Nanobody variants against a Flammeovirga STAS domain-containing protein

A helical isoleucine, flanked by basic residues and adjoining a hydrophobic patch, marked the binding site on the target, a STAS domain-containing protein from Flammeovirga. All structures were computed, and outcomes reflect predicted interface quality rather than measured affinity.

Target sequence: MEYSFFIYDGIINVKLKGDFLGLPKEKILIRDAKAFTRSGNTDFVIDASEVNHMNSGGLSMLVRLYTDISTHNGRMLLITPPEQLAKLLRITKLDKVFQTSGRRGEAMQKLRLSRA

Starting nanobody sequence: EVQLVESGGGLVQPGGSLTLSCAASGFTFSDSSMAWYRQAPGKKRELVAGILDDGSAEYMDSVKGRFTISRDNAKNSVYLQMNSLRAEDTAVYYCATYRADLDRDTTKLDFEILWGQGTLVTVSS

Here is the predicted structure of the unmutated complex.
């Protein structure tokens, strides 16, 4: 699994790639995200378009991201989840917790319009 | 305590059929989503099918059209009807449910997947 962060227009963009299986590198991703939320950068776009597979460990990582962001009054939007992940989110009812968008531009606009 | 007990696994020939059952206790079954997962030796545990509390079902593409998930809220049970079985369907099958506790202001999400012990399905001639 691979990940990267970049900031654009005050929003943290996270790109996820590969298999998310609850591996140690996913804990490093959480640590890096916490550095942003602690510094006041609390709106995130999670690009899941290149996620190949996500199991319960990877899903737990997403839940931890959501929780940290939400406890700092931020928003997390998930974009372009592949069909496997989209089905997993529906079955777990996390699709009612994680807001999703089909495109980065739409997600960025949602965050700008609804930011308090 | 939440308990999920799978049954109905066994040896079956390719093209055959098998029905898995999962008896659930320790939670409000009628309000819960249920799922079947499977794990072949040396592979990651993967979602097979899920069923929401309203009865709507989701299937992975690899089983769509061959497997049917159903639930019986009166018996606190979920079922997986497996037809047209193939060698690649050989796995331990796990019943699962989900617990999600959101704080009133969505400031904290406690999320957990609860598993049964599994039942072995072997598809072999």
């Amino acid at each position: 699994m691979e990940y990267s962060f970049f900031i654009y227009d005050g929003i943290i963009n996270v790109k996820l790639k590969g298999d998310f299986l609850g591996l140690p590198k996913e804990k490093i991703l959480i640590r890096d995200a916490k550095a942003f939320t602690r510094s006041g950068n609390t709106d995130f776009v999670i690009d899941a378009s290149e996620v190949n597979h996500m199991n319960s460990g990877g899903l737990s990582m997403l839940v931890r991201l959501y929780t940290d962001i939400s406890t700092h009054n931020g928003r997390m939007l998930l974009i372009t989840p592949p069909e496997q992940l989209a089905k997993l989110l529906r079955i777990t009812k996390l699709d009612k917790v994680f807001q999703t968008s089909g495109r980065r531009g739409e997600a960025m606009q949602k965050l700008r319009l609804s930011r308090a | 305590e939440v308990q999920l007990v799978e049954s109905g696994g066994g040896l079956v020939q390719p093209g055959g059929s098998l029905t898995l059952s999962c008896a659930a206790s320790g939670f409000t079954f009628s309000d819960s989503s249920m799922a079947w997962y499977r794990q072949a030796p040396g592979k990651k545990r993967e979602l097979v099918a899920g069923i929401l509390d309203d009865g709507s079902a989701e299937y992975m593409d690899s089983v769509k059209g061959r497997f049917t998930i159903s639930r019986d809220n009166a018996k606190n049970s979920v079922y997986l009807q497996m037809n047209s079985l193939r060698a690649e369907d050989t796995a331990v099958y796990y019943c699962a449910t989900y617990r999600a506790d959101l704080d009133r202001d969505t400031t904290k999400l406690d999320f957990e997947i609860l598993w049964g012990q599994g039942t072995l399905v072997t598809v072999s001639s």

Residues are numbered sequentially along each chain, without an antibody numbering scheme. In the starting model, target Ile91 was surrounded by binder Ser33, Leu47, Glu58 and Tyr98. Binder Asp53, Glu58 and Asp61 formed salt bridges with target Lys93, Arg90 and Lys87, respectively, while binder Leu109 and Phe111 in CDR3, the third binding loop, covered the hydrophobic patch. Each design was made from the best one so far, the incumbent, and compared with it.

The first design, L102I in CDR3, ranked worse than the starting nanobody. Binder Leu102 had no consistent contact with the target, and the variant could not be placed reliably, so the contacts did not explain the loss.

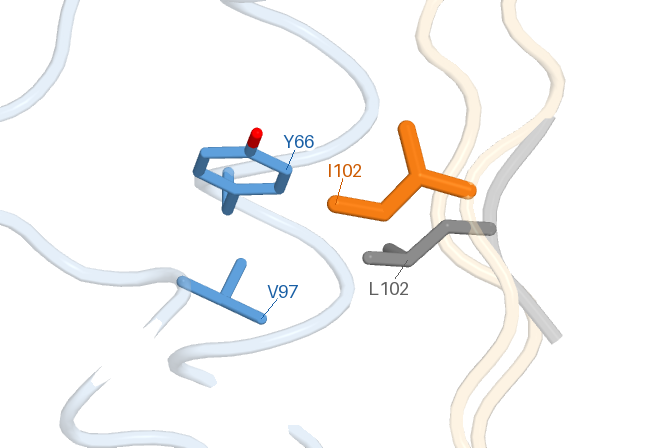
L102I near target Tyr66 and Val97, with the old side chain in gray, the new one in orange and target residues in blue. Throughout, dashed lines are the polar contacts of just the one model drawn; the description keeps to bonds found in a majority of the models.

Y98F/L102I was predicted to impair binding. Binder Tyr98 in CDR3 had rested against target Ile91 and Thr92, and phenylalanine kept its ring but removed the hydroxyl. No dependable binding geometry emerged, and since L102I had already fallen behind alone, the hydroxyl's role remained open.

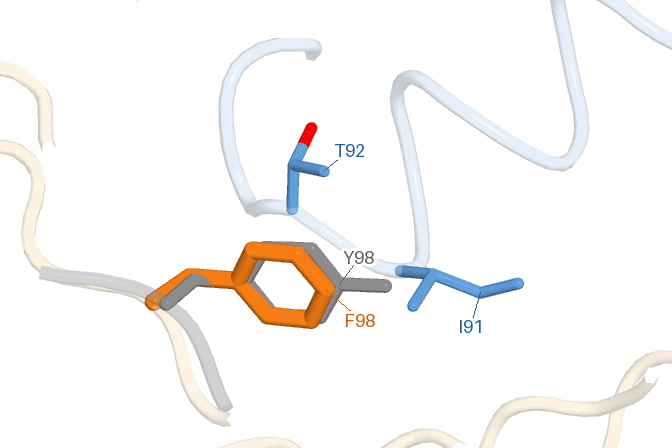
The Y98F swap beside target Ile91 and Thr92.

With D53W/T106W, predicted binding was reduced. Binder Asp53 in CDR2 had paired with target Lys93, whereas binder Thr106 in CDR3 only grazed target Ser70. Losing the charge or adding bulky rings could have been responsible, but the modelled complex was too uncertain to tell.

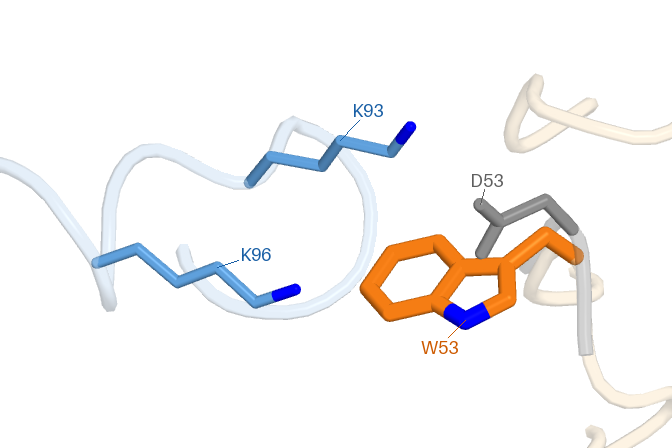
The D53W swap beside target Lys93 and Lys96.

Y59A in CDR2 came out behind in the prediction. Binder Tyr59 had hydrogen-bonded to target Lys87 through its backbone, which alanine could also do in principle. The variant's placement was unresolved, although the ring may have helped hold this stretch of the nanobody in shape.

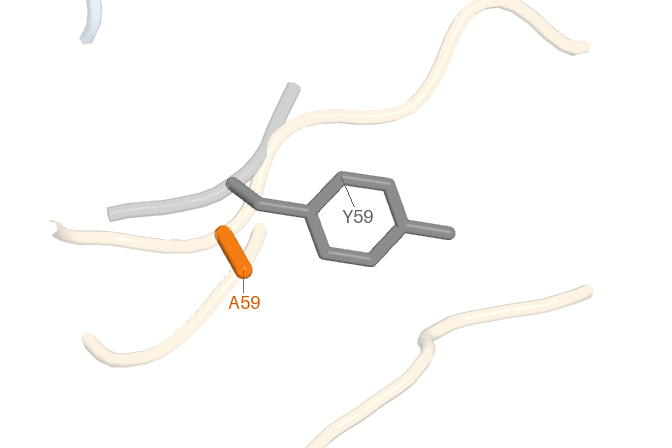
The Y59A swap, with no target residue close enough to be drawn.

L52F/L102I ranked far worse. Binder Leu52 in CDR2 had lain at the edge of contact with target Arg90 and Ile91, and the variant had no trustworthy orientation. The drop exceeded that for L102I alone, suggesting that phenylalanine fitted poorly here, at least in this combination.

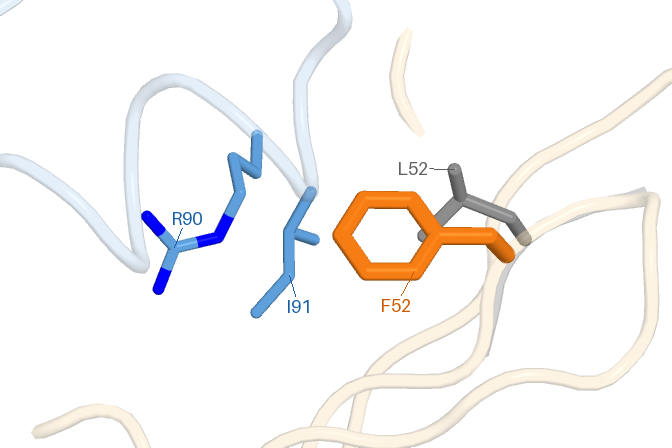
The L52F swap beside target Arg90 and Ile91.

The S33V/L109F design was predicted to bind more weakly. Binder Ser33 in CDR1 had hydrogen-bonded to the backbone of target Ile91, and binder Leu109 had nestled against target Val63, Tyr66 and Val97. Valine lacks the hydroxyl and phenylalanine needs more room, so either could have contributed; the new contacts could not be established.

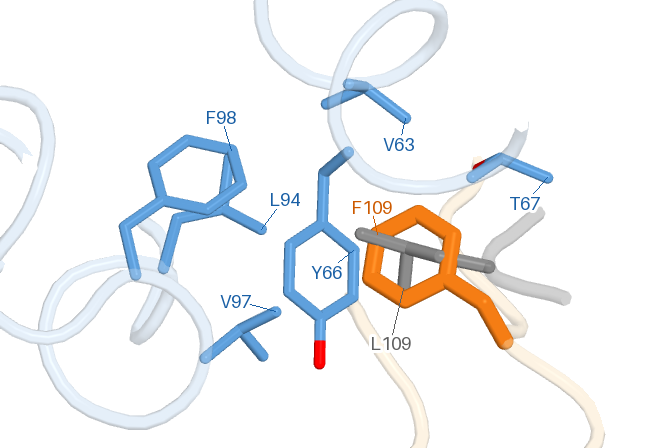
The L109F swap among target Val63, Tyr66, Thr67, Leu94, Val97 and Phe98.

M34G/L109H greatly reduced predicted binding. Binder Met34 in CDR1 had no persistent target contact, but this residue usually points into the nanobody core, where glycine could loosen the fold. Histidine at 109 would bring a polar ring to the hydrophobic patch. Both explanations remained inferences, as no reliable complex was obtained.

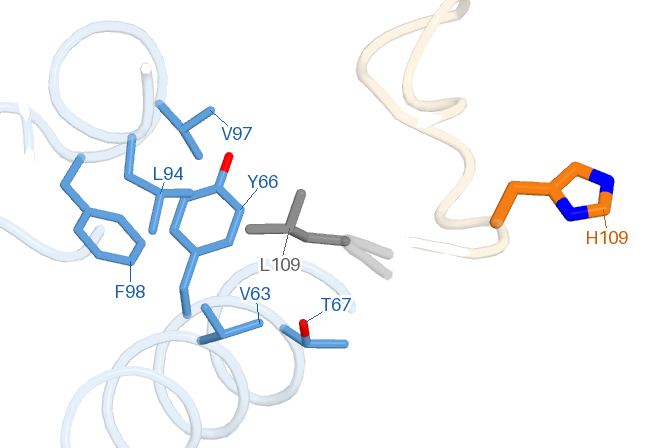
The L109H swap, overlaid on the earlier design's pose, near target Val63, Tyr66, Leu94 and Val97.

E58R in CDR2 came out far behind in the prediction. Binder Glu58 had formed a salt bridge with target Arg90 and leaned on target Ile91. The variant's position was uncertain, but reversing the charge plausibly turned attraction into repulsion.

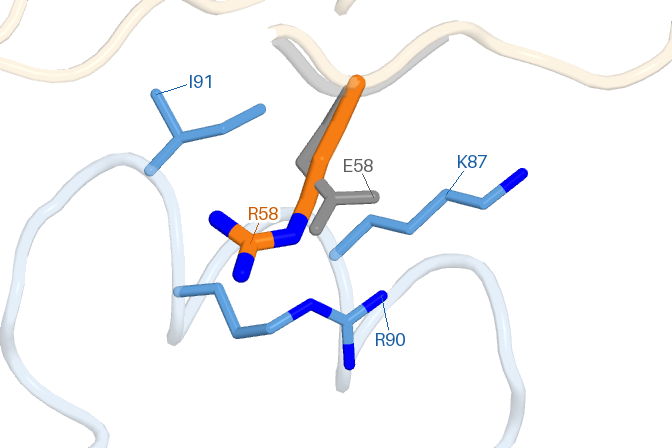
The E58R swap, overlaid on the earlier design's pose, beside target Lys87, Arg90 and Ile91.

E58M/Y98T ranked worse, leaving the starting nanobody as the incumbent. Methionine at binder position 58 had no charge to pair with target Arg90, and threonine at 98 offered much less surface than the ring that had covered target Ile91 and Thr92. Either loss could have mattered, but the model was too unsettled to show what the new side chains did.

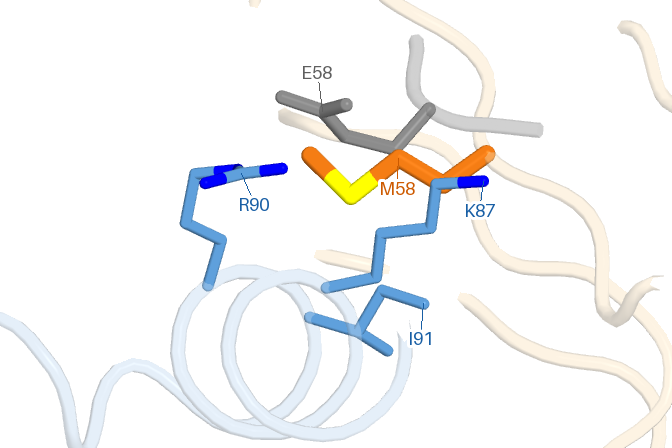
The E58M swap beside target Lys87, Arg90 and Ile91.

T107G/K108Y in CDR3 was predicted to improve binding and became the incumbent. Binder Thr107 had only brushed target Ser70 and Thr71, whereas Gly107 made a backbone hydrogen bond to Ser70. Binder Tyr108 lay against target Thr67, as the lysine had. Glycine's flexibility may have let the loop approach the helix, and the ring may have offered a firmer packing surface, but neither swap was tested alone.

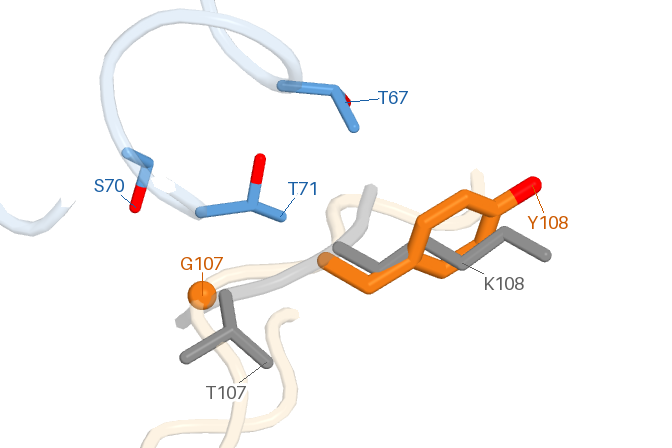
The T107G/K108Y swaps beside target Thr67, Ser70 and Thr71.

T106Q/Y108H was predicted to bind more weakly than this new incumbent. Binder Thr106 had skimmed target Ser70 and Thr71, and glutamine kept only a marginal contact with Thr71. Binder His108 still rested on target Thr67, and binder Lys44 in the framework gained a contact with target Leu21. These small differences did not clearly explain the loss, although the smaller, more polar histidine ring may have covered the helix less well than tyrosine.

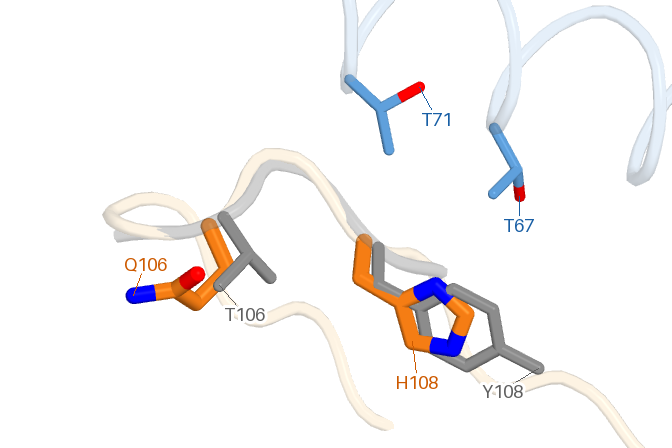
The T106Q/Y108H swaps beside target Thr67 and Thr71.

A100R in CDR3 came out ahead in the prediction and was carried forward with T107G/K108Y as the incumbent. Binder Ala100 had scarcely reached target Leu94, whereas arginine lay against both Lys93 and Leu94 of the target. As the only swap in this design, it accounted for the gain. No salt bridge appeared, so the benefit probably came from the long side chain spanning a gap that alanine had left open.

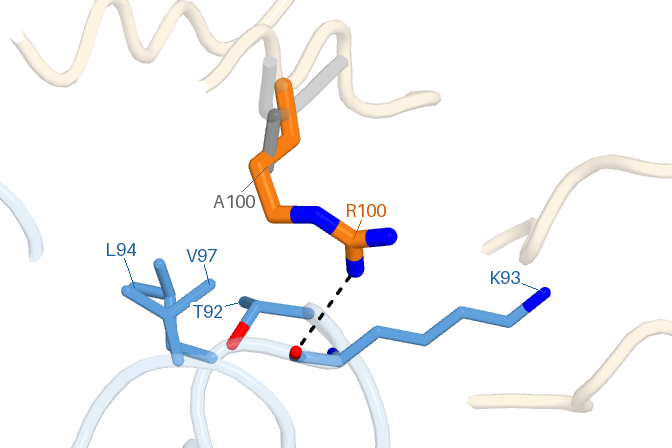
The A100R swap beside target Thr92, Lys93, Leu94 and Val97.

With R100G/R104E, predicted binding was reduced. Glycine at binder position 100 lost the contacts that arginine had made with target Lys93 and Leu94. Binder position 104, also in CDR3, had no lasting target contact as either arginine or glutamate. The lost packing was the more direct explanation, but an effect of the charge reversal on the loop could not be excluded.

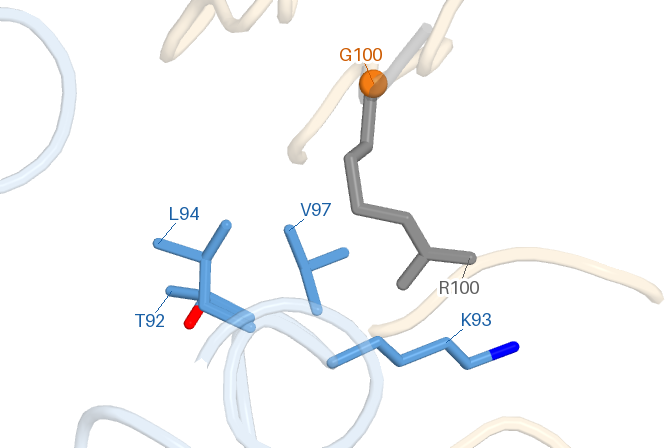
The R100G swap beside target Thr92, Lys93, Leu94 and Val97.

Y98F/R100H ranked worse than the incumbent. Binder Phe98 retained the tyrosine's contacts with target Ile91 and Thr92. Binder His100, however, only grazed target Thr92, Lys93 and Val97, where arginine had pressed against Lys93 and Leu94. This again suggested that reach mattered at position 100, although the missing hydroxyl at 98 might also have contributed.

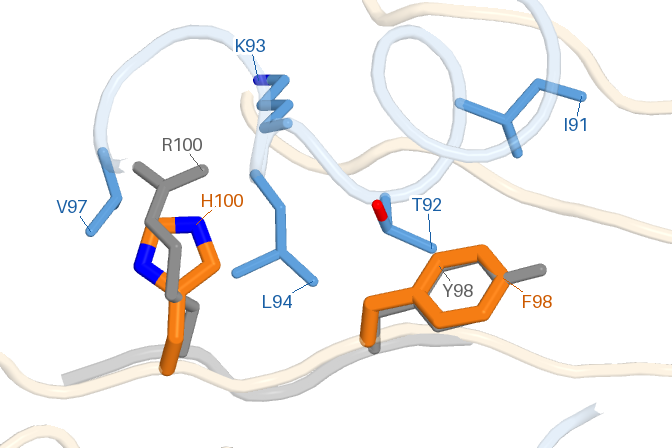
The Y98F/R100H swaps beside target Ile91, Thr92, Lys93, Leu94 and Val97.

S33K/D53I was predicted to impair binding severely. Binder Ser33 had sat against target Ile91 and hydrogen-bonded to its backbone, while binder Asp53 had paired with target Lys93. The variant could not be positioned with confidence. Placing a long, positive side chain in a close-fitting spot while removing an acid probably suited this basic part of the target poorly.

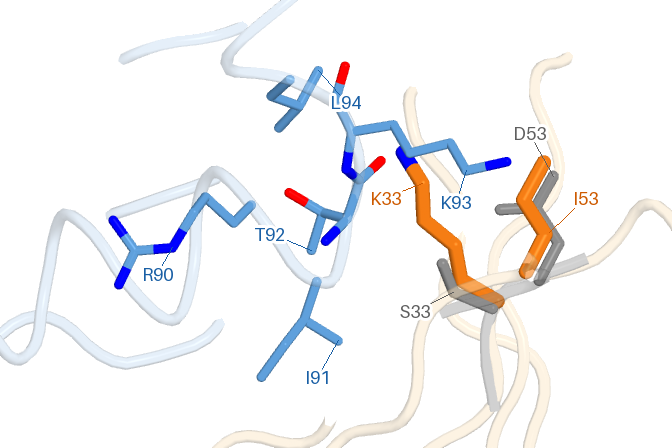
The S33K/D53I swaps, overlaid on the earlier design's pose, near target Arg90, Ile91, Thr92, Lys93 and Leu94.

The D53M/L109V design came out far behind in the prediction. Binder Met53 replaced the salt bridge to target Lys93 with a glancing contact. Binder Val109 kept the backbone hydrogen bond to target Thr67 and the contact with Tyr66, but lost the leucine's packing against target Val63, Val97 and Phe98. Elsewhere, binder Arg100 no longer rested on target Lys93, while binder Tyr108 gained a contact with target Thr71. The loss of both a charge pair and hydrophobic packing probably explained the large drop, though their shares could not be separated.

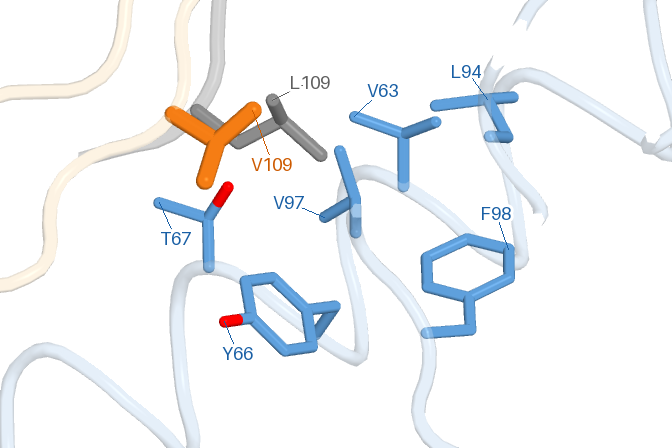
The L109V swap among target Val63, Tyr66, Thr67, Leu94, Val97 and Phe98.

E58R, now made on the incumbent carrying A100R/T107G/K108Y, was predicted to bind far more weakly. Binder Arg58 lay against target Lys87 and Ile91 as the glutamate had, but the salt bridge to target Arg90 gave way to two positive charges close together. With the packing partners preserved, charge reversal was the likely cause, consistent with the result for the same swap in the starting nanobody.

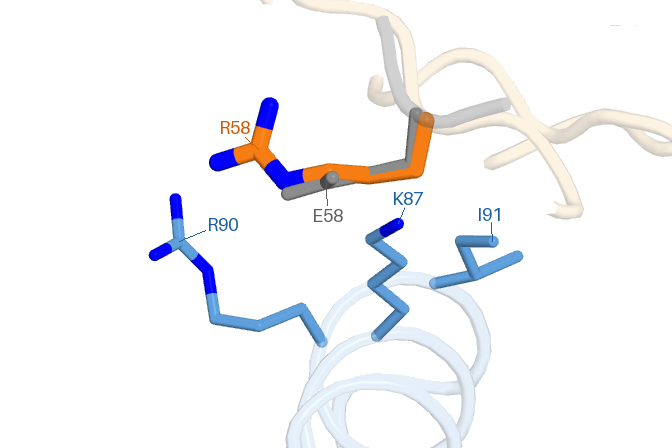
The E58R swap beside target Lys87, Arg90 and Ile91.

With Y59F, predicted binding was essentially unchanged, and the incumbent was retained. Binder Phe59 made the same backbone hydrogen bond to target Lys87 as the tyrosine. Together with the loss seen for Y59A, this suggested that the ring was useful, perhaps in supporting the local backbone, and that its hydroxyl was dispensable.

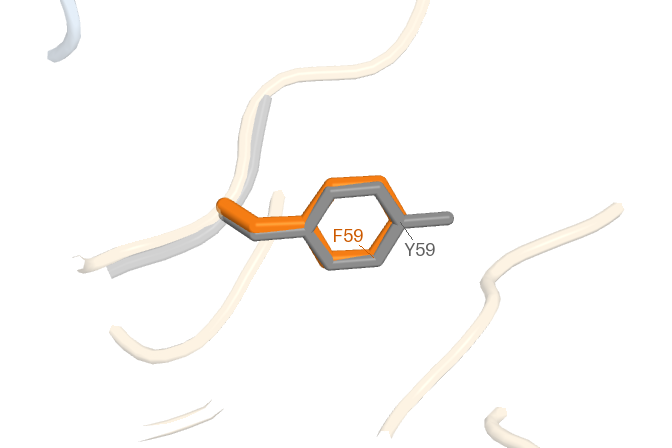
The Y59F swap, with no target residue close enough to be drawn.

The best design overall carried A100R/T107G/K108Y and ranked far better than the starting nanobody. All three swaps lay in CDR3, and the interface was predicted with moderate confidence.

Final nanobody sequence: EVQLVESGGGLVQPGGSLTLSCAASGFTFSDSSMAWYRQAPGKKRELVAGILDDGSAEYMDSVKGRFTISRDNAKNSVYLQMNSLRAEDTAVYYCATYRRDLDRDTGYLDFEILWGQGTLVTVSS

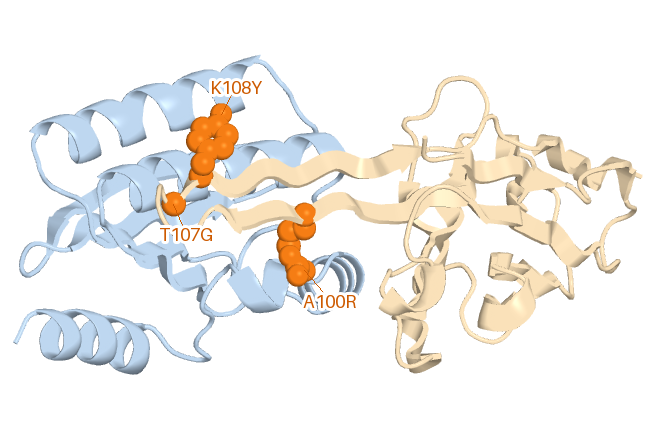
The whole final complex, with the target in pale blue, the binder in pale orange and the side chains changed by A100R/T107G/K108Y as orange spheres.

Taken together, the predictions favored a binder that met the target's basic residues with acids and enclosed target Ile91 between them. Binder Glu58, opposite target Arg90, had the clearest support, while binder Asp53, opposite target Lys93, was only ever changed alongside another position. Around Ile91, the favored binder kept a small hydrogen-bonding serine at 33, leucine at 52 and an aromatic ring at 98, with either tyrosine or phenylalanine at 59. On the hydrophobic patch it kept leucine at 109. Binder Phe111 on that patch and the salt bridge from binder Asp61 to target Lys87 also formed part of the modelled interface, but neither was varied.

In CDR3, the predictions further favored a long arginine at 100 reaching target Lys93 and Leu94, and the pair of glycine at 107 and tyrosine at 108 along the helix bearing target Thr67 and Ser70. They disfavored a positive charge at 58, removal of the ring at 59 and isoleucine in place of leucine at 102. On the less direct evidence of paired swaps, they also disfavored losing the acid at 53, enlarging the side chains at 33 or 52, shortening the one at 100, and making the one at 109 smaller, bulkier or more polar.